Side-chain swaps in a minibinder against a Lactobacillaceae PTS EIIA type-1 domain-containing protein

Target sequence: MFGFKKKSAESELKAPAAGKIIELAETKDPVFSTGAMGQGFGLDPTDGTIYAPISGTVSVVADTKHAIGIQTGDGLEVLLHLGIDTVELKGQFFELDVSKGQKVSASDRLGSMDLEQIKSKGYETTIMTVVTNSADKGIEVVPEPGTIEAGQTAAHLNQS

Starting binder sequence: MSEIVRFIRRMLRTFERNFERAKEIFRGQPDARELLRRFLRYSWDYYAEVIEAEPAERGISPDDPRYREALRAVQRIFERYWARLQ

Predicted structure:
Amino acid sequence: MFGFKKKSAESELKAPAAGKIIELAETKDPVFSTGAMGQGFGLDPTDGTIYAPISGTVSVVADTKHAIGIQTGDGLEVLLHLGIDTVELKGQFFELDVSKGQKVSASDRLGSMDLEQIKSKGYETTIMTVVTNSADKGIEVVPEPGTIEAGQTAAHLNQS
Amino acid sequence: MSEIVRFIRRMLRTFERNFERAKEIFRGQPDARELLRRFLRYSWDYYAEVIEAEPAERGISPDDPRYREALRAVQRIFERYWARLQ
């Protein structure tokens, strides 16, 4: 057994839902698409069940249930933003199964979006997954565009 | 207690660096002021939630006067940034 004790760090973000991975710049949110909230990717979901993209501790559960934050053991700050302008739905059509302070593993169920109802109200269901401190940590997020199942690798985290 | 104040100050410095980056990203865009206001709202929603979780994670009362003073200082700074964008 070789003697290096390495800090366990995730080098990947897992898909938070089944759907299509797109470049963050292709999302329709005018702030997230610029990278101002951090590097990441978009996902156009085909199923509304939402899973953790990375292991860590839940740091944010928005009152309107449209956003979840996770802090990793090595200090990455990961934000899931469910849909675009969906704060305006005031919590309707979202269910979240986690609380602030809860530990989660990658691909644990976090909750659900009712995709059909959200779209029927005229909102985009695109999920933005970003590392809000990517610049401070020197981390590059390199997505793998295309069709994906929840829990498969959506993006790689590279030290830049 | 001094640990929670230091944590809050780190979060504030991170926010201020991110705001400066956002100004550079939005430079020259016709709606730059509106984009910065949206960025500020997204940031406040995020940072407020993180900071409000700290007392429970550290076994400290949310009514502790040093924590409340630190939280209010963060609020005043966000209000100042907000006022500059009007």

All structures and binding outcomes described here are computed predictions, not measurements.

1. The first design carries E57→R in binder helix 2, where the glutamate only grazes target G101. With this swap, the complex is predicted to be much more stable. The arginine reaches lightly to target T57 and Q71, and binder Y46 gains a hydrogen bond to target T132. The benefit may come as much from that distant bond as from the arginine's own contacts. This design becomes the parent.

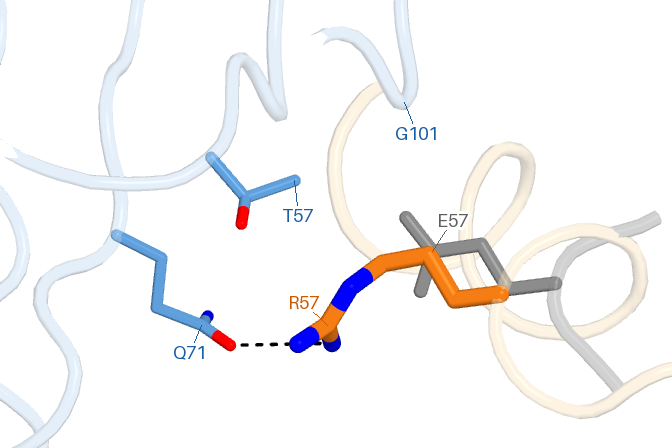
Binder E57→R near target T57, Q71 and G101, with the old side chain in gray, the new one in orange and target residues in blue. In every panel, a dashed line is a polar contact in that particular model; the discussion ignores those that don't recur across predictions.

2. R38→H, in helix 2, replaces an arginine that rests against target P30 and V31 and forms a salt bridge with target D85. For binding, the swap is predicted to be strongly detrimental. Histidine keeps the P30 and V31 contacts but not the salt bridge, probably because it is too short and mostly uncharged. The parent keeps R38.

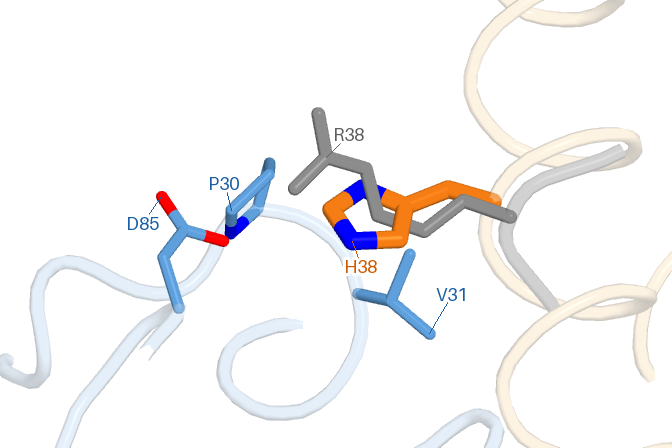
Binder R38→H with target P30, V31 and D85.

3. Y47→R changes a helix 2 tyrosine that just brushes target E77. In the model, the swap impairs binding. The arginine forms a salt bridge with E77, while binder A53 loses contact with target K100. The new charge pair apparently does not make up for losing the aromatic ring, which may help position the helix. Y47 stays.

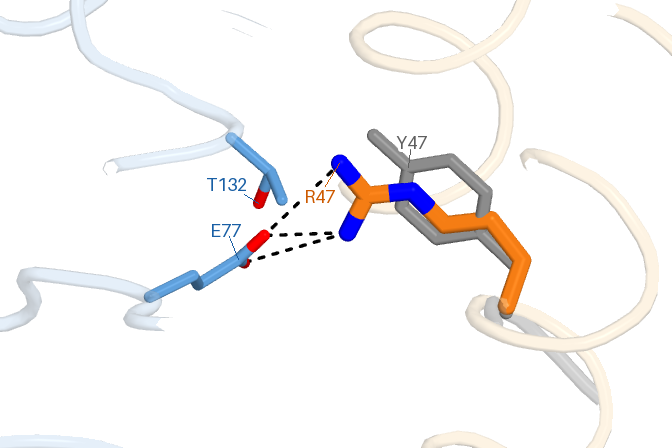
Binder Y47→R with target E77 and T132.

4. N18→I, in helix 1, replaces an asparagine that hydrogen-bonds to the backbone of target T132. The design is expected to rank far below the parent as a binder. Isoleucine cannot make that bond and only skims target A36. Binder M11 also loses contact with target E77, and binder T14 and R21 lose their hydrogen bond and salt bridge, respectively, to target D136. This suggests that the asparagine anchors helix 1, and it is retained.

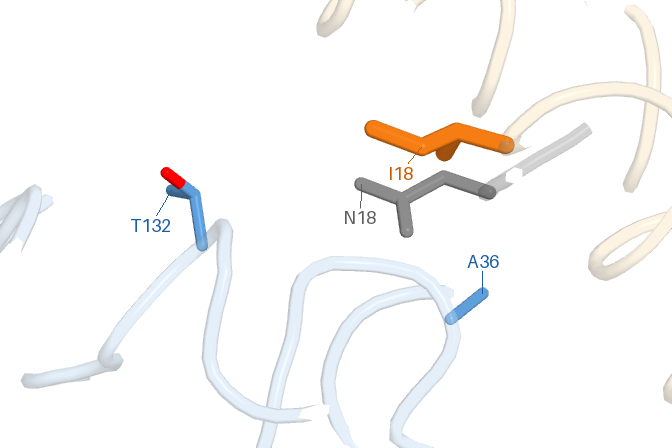
Binder N18→I with target A36 and T132.

5. Y42→V alters a helix 2 tyrosine that hydrogen-bonds to target D29 and lies against target D29, V31, F32 and M37. The binder is now predicted to engage the target far less readily. Valine still meets F32 and M37 but loses V31 and D29. It probably underfills this largely hydrophobic patch, and it has no hydroxyl to offer the aspartate. The swap is dropped.

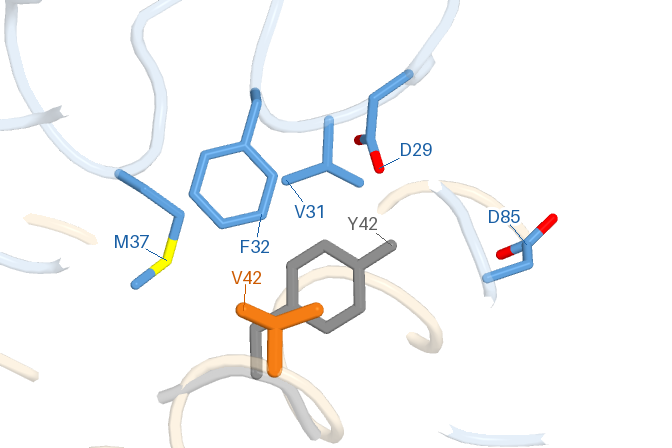
Binder Y42→V with target D29, V31, F32, M37 and D85.

6. A53→L enlarges a helix 2 residue that sits against target K100. With leucine here, the modelled complex is less stable. The leucine touches target S59 as well as K100, and binder E52 gains a salt bridge to K100. These added contacts do not explain the decline, though the site may have little room for bulk. The parent keeps A53.

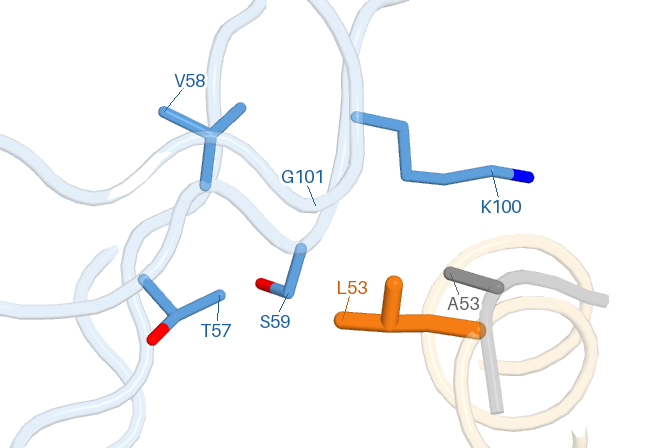
Binder A53→L beside target T57, V58, S59, K100 and G101.

7. R21→L, in helix 1, removes an arginine that contacts target A135 and forms a salt bridge with target D136. The computed effect on binding is highly detrimental. Leucine makes only glancing contact with A135, and binder R17 now leans on A135 and D136 without making up the loss. This edge of the site seems to suit a long side chain capable of polar bonds. R21 is kept.

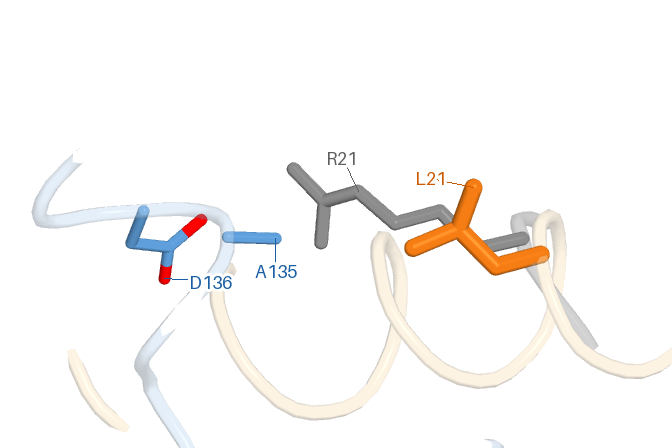
Binder R21→L with target A135 and D136.

8. V50→Q replaces a helix 2 valine in faint contact with target S59 and V60. The swap is predicted to weaken binding. Glutamine sits more firmly against V60 but no longer touches S59. One possible cost is placing a polar amide, with no hydrogen bond to the target, against a nonpolar side chain. The valine remains.

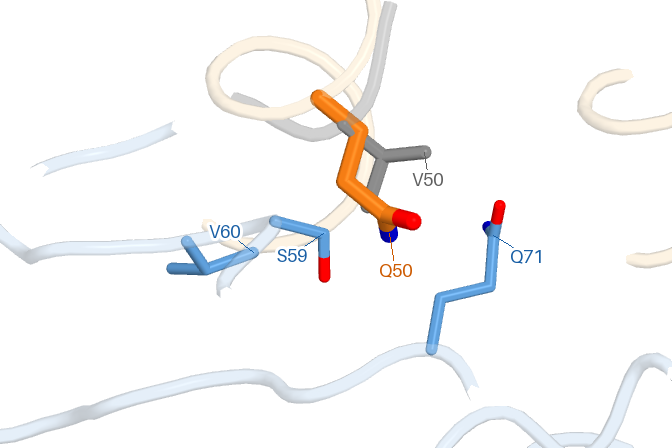
Binder V50→Q with target S59, V60 and Q71.

9. Y47→H returns to the binder tyrosine at the fringe of target E77. The design is predicted to bind less well than the parent. Histidine makes no lasting contact with the target. Since arginine also falls short despite its salt bridge, the tyrosine may matter for its size and shape more than for its slight contact with E77. The parent is unchanged.

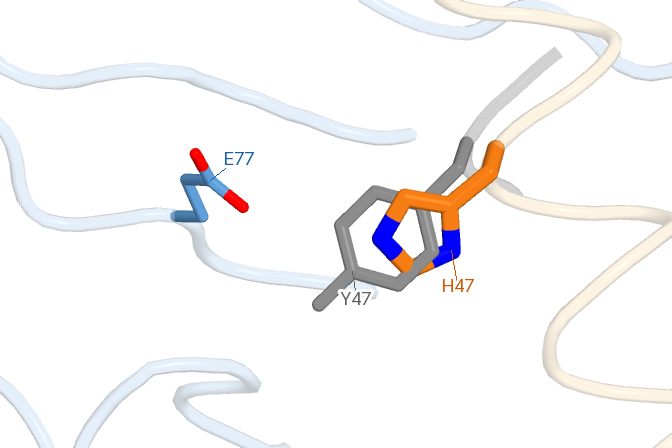
Binder Y47→H with target E77.

10. N18→V again replaces the binder asparagine bonded to the backbone of target T132. The resulting binder is expected to bind much less readily. Like isoleucine, valine loses the hydrogen bond and only brushes target A36, but here the other helix 1 contacts survive. The missing bond is therefore the likeliest shared cause, although both β-branched residues also suit a helix imperfectly. N18 stays.

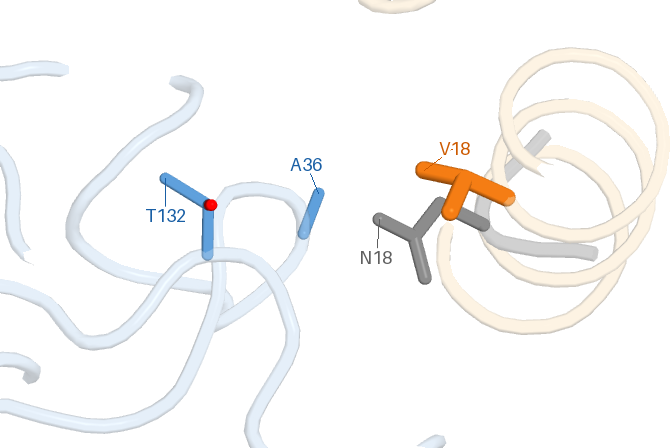
Binder N18→V with target A36 and T132.

11. Y47→D puts an acid in place of the binder tyrosine that grazes target E77. With this swap, the predicted complex is far less stable. The aspartate has no steady target contact. Binder M11 loses E77 and binder Y46 loses its hydrogen bond to target T132, although binder E49 settles against target K100. Repulsion from E77 plausibly adds to the cost of removing the ring, which would explain why aspartate fares worse than arginine or histidine. Y47 is retained.

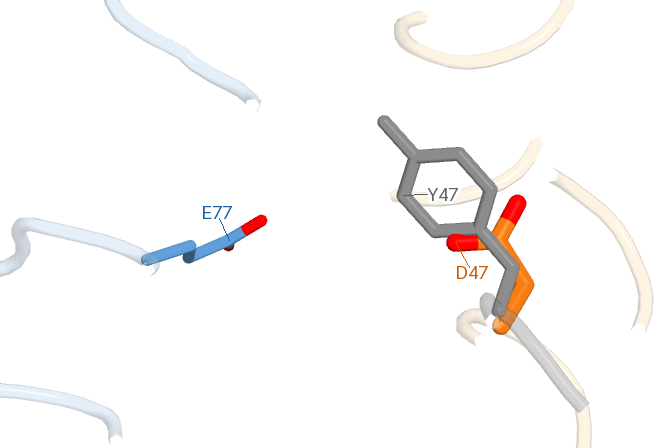
Binder Y47→D with target E77.

12. Y42→E replaces the binder tyrosine that bonds to target D29 and covers target V31, F32 and M37. The swap is predicted to be detrimental to binding. Glutamate keeps F32 and M37, but loses V31 and the hydrogen bond and brings a like charge close to D29. Those losses probably account for the decline, though the contacts do not explain why it is milder than with valine. The swap is not kept.

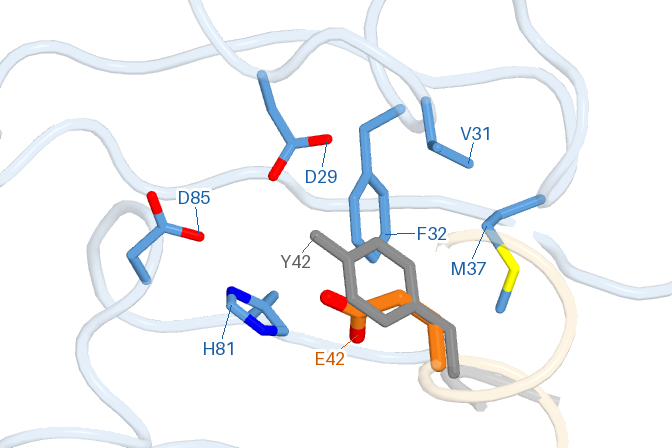
Binder Y42→E among target D29, V31, F32, M37, H81 and D85.

13. Y42→W puts a larger ring at the same position, where the tyrosine meets target D29, V31, F32 and M37. Modelled binding is severely impaired. Tryptophan contacts F32, M37 and target H81 but gives up D29 and V31. Binder R38 also loses V31, and binder R21 loses target A135 and D136, suggesting that the bulk shifts the whole binder. Every replacement tried here forfeits D29 bonding and V31 contact, so the site appears to fit tyrosine specifically. Y42 remains.

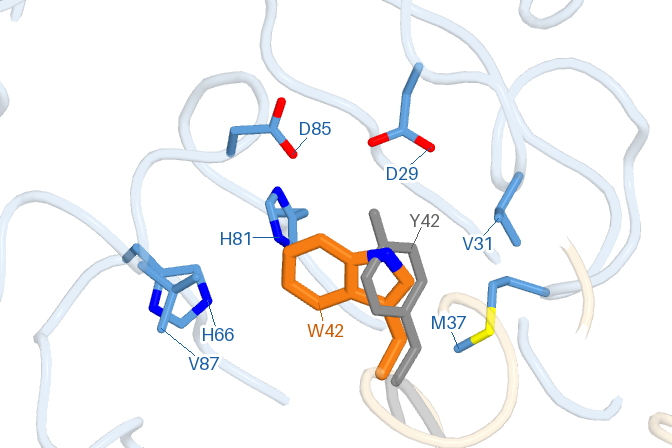
Binder Y42→W among target D29, V31, M37, H66, H81, D85 and V87.

14. T14→Y changes a helix 1 threonine that touches target N133 and hydrogen-bonds to target D136. The design is predicted to rank above the parent as a binder. The tyrosine gives up the hydrogen bond but spreads across target E77, N133 and D136. Binder R13 gains a salt bridge to D136, binder R17 contacts target A135, and binder R21 trades its D136 salt bridge for a hydrogen bond to the backbone of target G35. Broader coverage and these rearranged arginines probably both contribute. This design becomes the parent, carrying Y14 and R57.

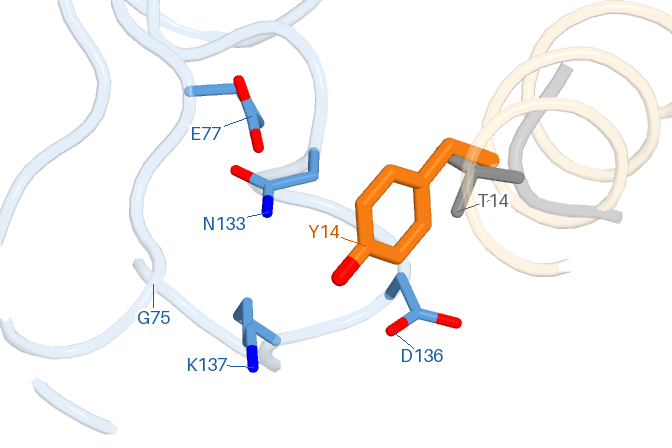
Binder T14→Y with target G75, E77, N133, D136 and K137.

15. A56→E alters a helix 2 alanine that has no persistent contact with the target. The binder is predicted to bind about as readily as before. The glutamate also stays clear of the target, so its charge presumably has little to act on. The parent keeps A56.

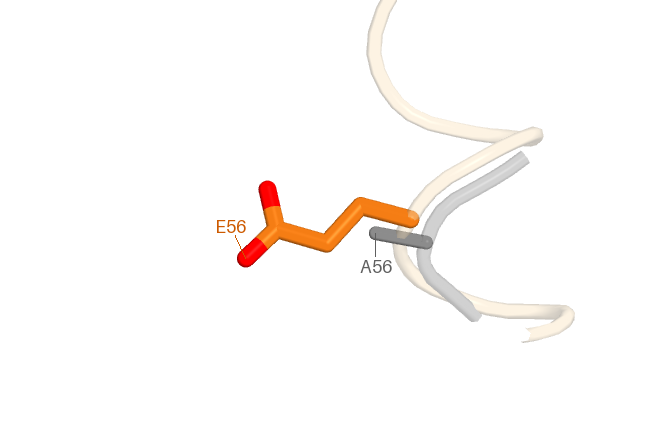
Binder A56→E, with no target residue close enough to be drawn.

16. A53→S adds a hydroxyl to the binder alanine lying against target K100. With serine, the computed complex is about as stable as the parent's. Serine keeps the K100 contact and hydrogen-bonds to the backbone of target S59, a gain perhaps offset by the cost of taking the hydroxyl out of water. Together with the leucine result, this suggests that small size matters more than polarity here. A53 stays.

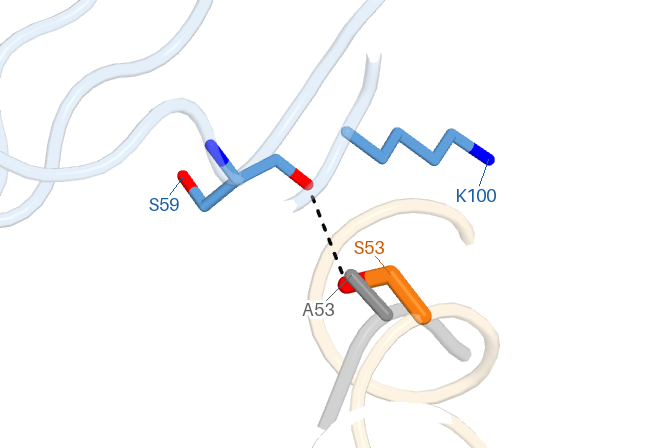
Binder A53→S with target S59 and K100.

17. Y46→F removes the hydroxyl from a helix 2 tyrosine that nestles against target V60, L79 and T132 and hydrogen-bonds to T132. For predicted binding, the swap is strongly detrimental. Phenylalanine keeps the packing and adds target E77, but cannot make the hydrogen bond, and binder Y47 bonds to T132 instead. Binder R13 loses target D136, R17 loses its packing against target A135, and R21 moves from target G35 back to D136. The hydroxyl thus seems to help set how both helices sit. Y46 is retained.

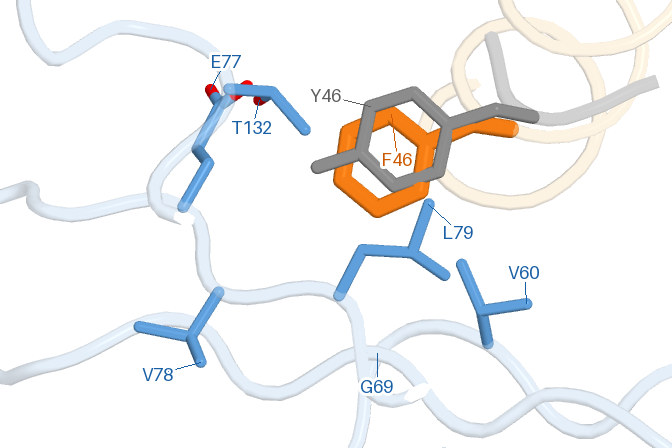
Binder Y46→F with target V60, G69, E77, V78, L79 and T132.

The best design overall is design 14, which combines E57→R and T14→Y. It is predicted to bind far better than the starting binder, and its interface is modelled with confidence.

Final binder sequence: MSEIVRFIRRMLRYFERNFERAKEIFRGQPDARELLRRFLRYSWDYYAEVIEAEPARRGISPDDPRYREALRAVQRIFERYWARLQ

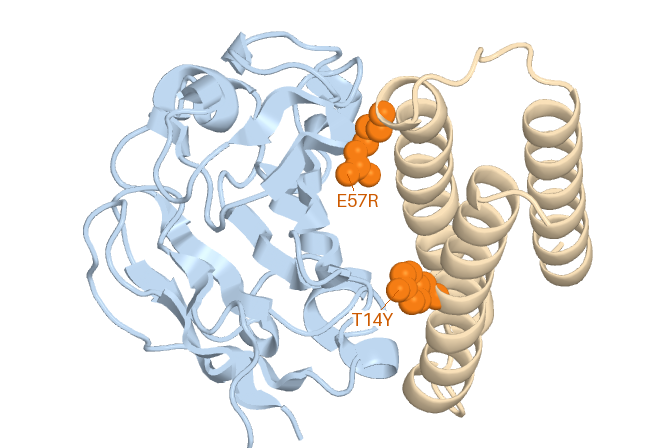
The whole final complex, with the target in pale blue, the binder in pale orange and the side chains that differ from the start as orange spheres.

The predictions favor a binder that pairs packing with well-placed polar groups. On helix 2, they favor tyrosine at 42, covering target V31, F32 and M37 while bonding to D29, and tyrosine at 46, covering target V60 and L79 while bonding to T132. Arginine suits position 38, opposite target D85, and position 57, where in the final model it lies against target T57 and hydrogen-bonds to Q71. On helix 1, the preferences are asparagine at 18 for the target T132 backbone, arginine at 21 near target G35 and A135, and tyrosine at 14 across target E77, N133 and D136. Binder I25, F26, L35 and F39 add nonpolar contacts along the target stretch from P30 to M37, but are untested.

At the margins, the predictions favor keeping Y47, V50 and a small residue at 53, while position 56 tolerates glutamate. They argue against replacing the polar groups at 18, 21 and 46 with purely hydrophobic side chains, shortening R38, shrinking or enlarging Y42, and placing acids beside target D29 or E77. An added salt bridge or hydrogen bond does not by itself ensure better predicted binding.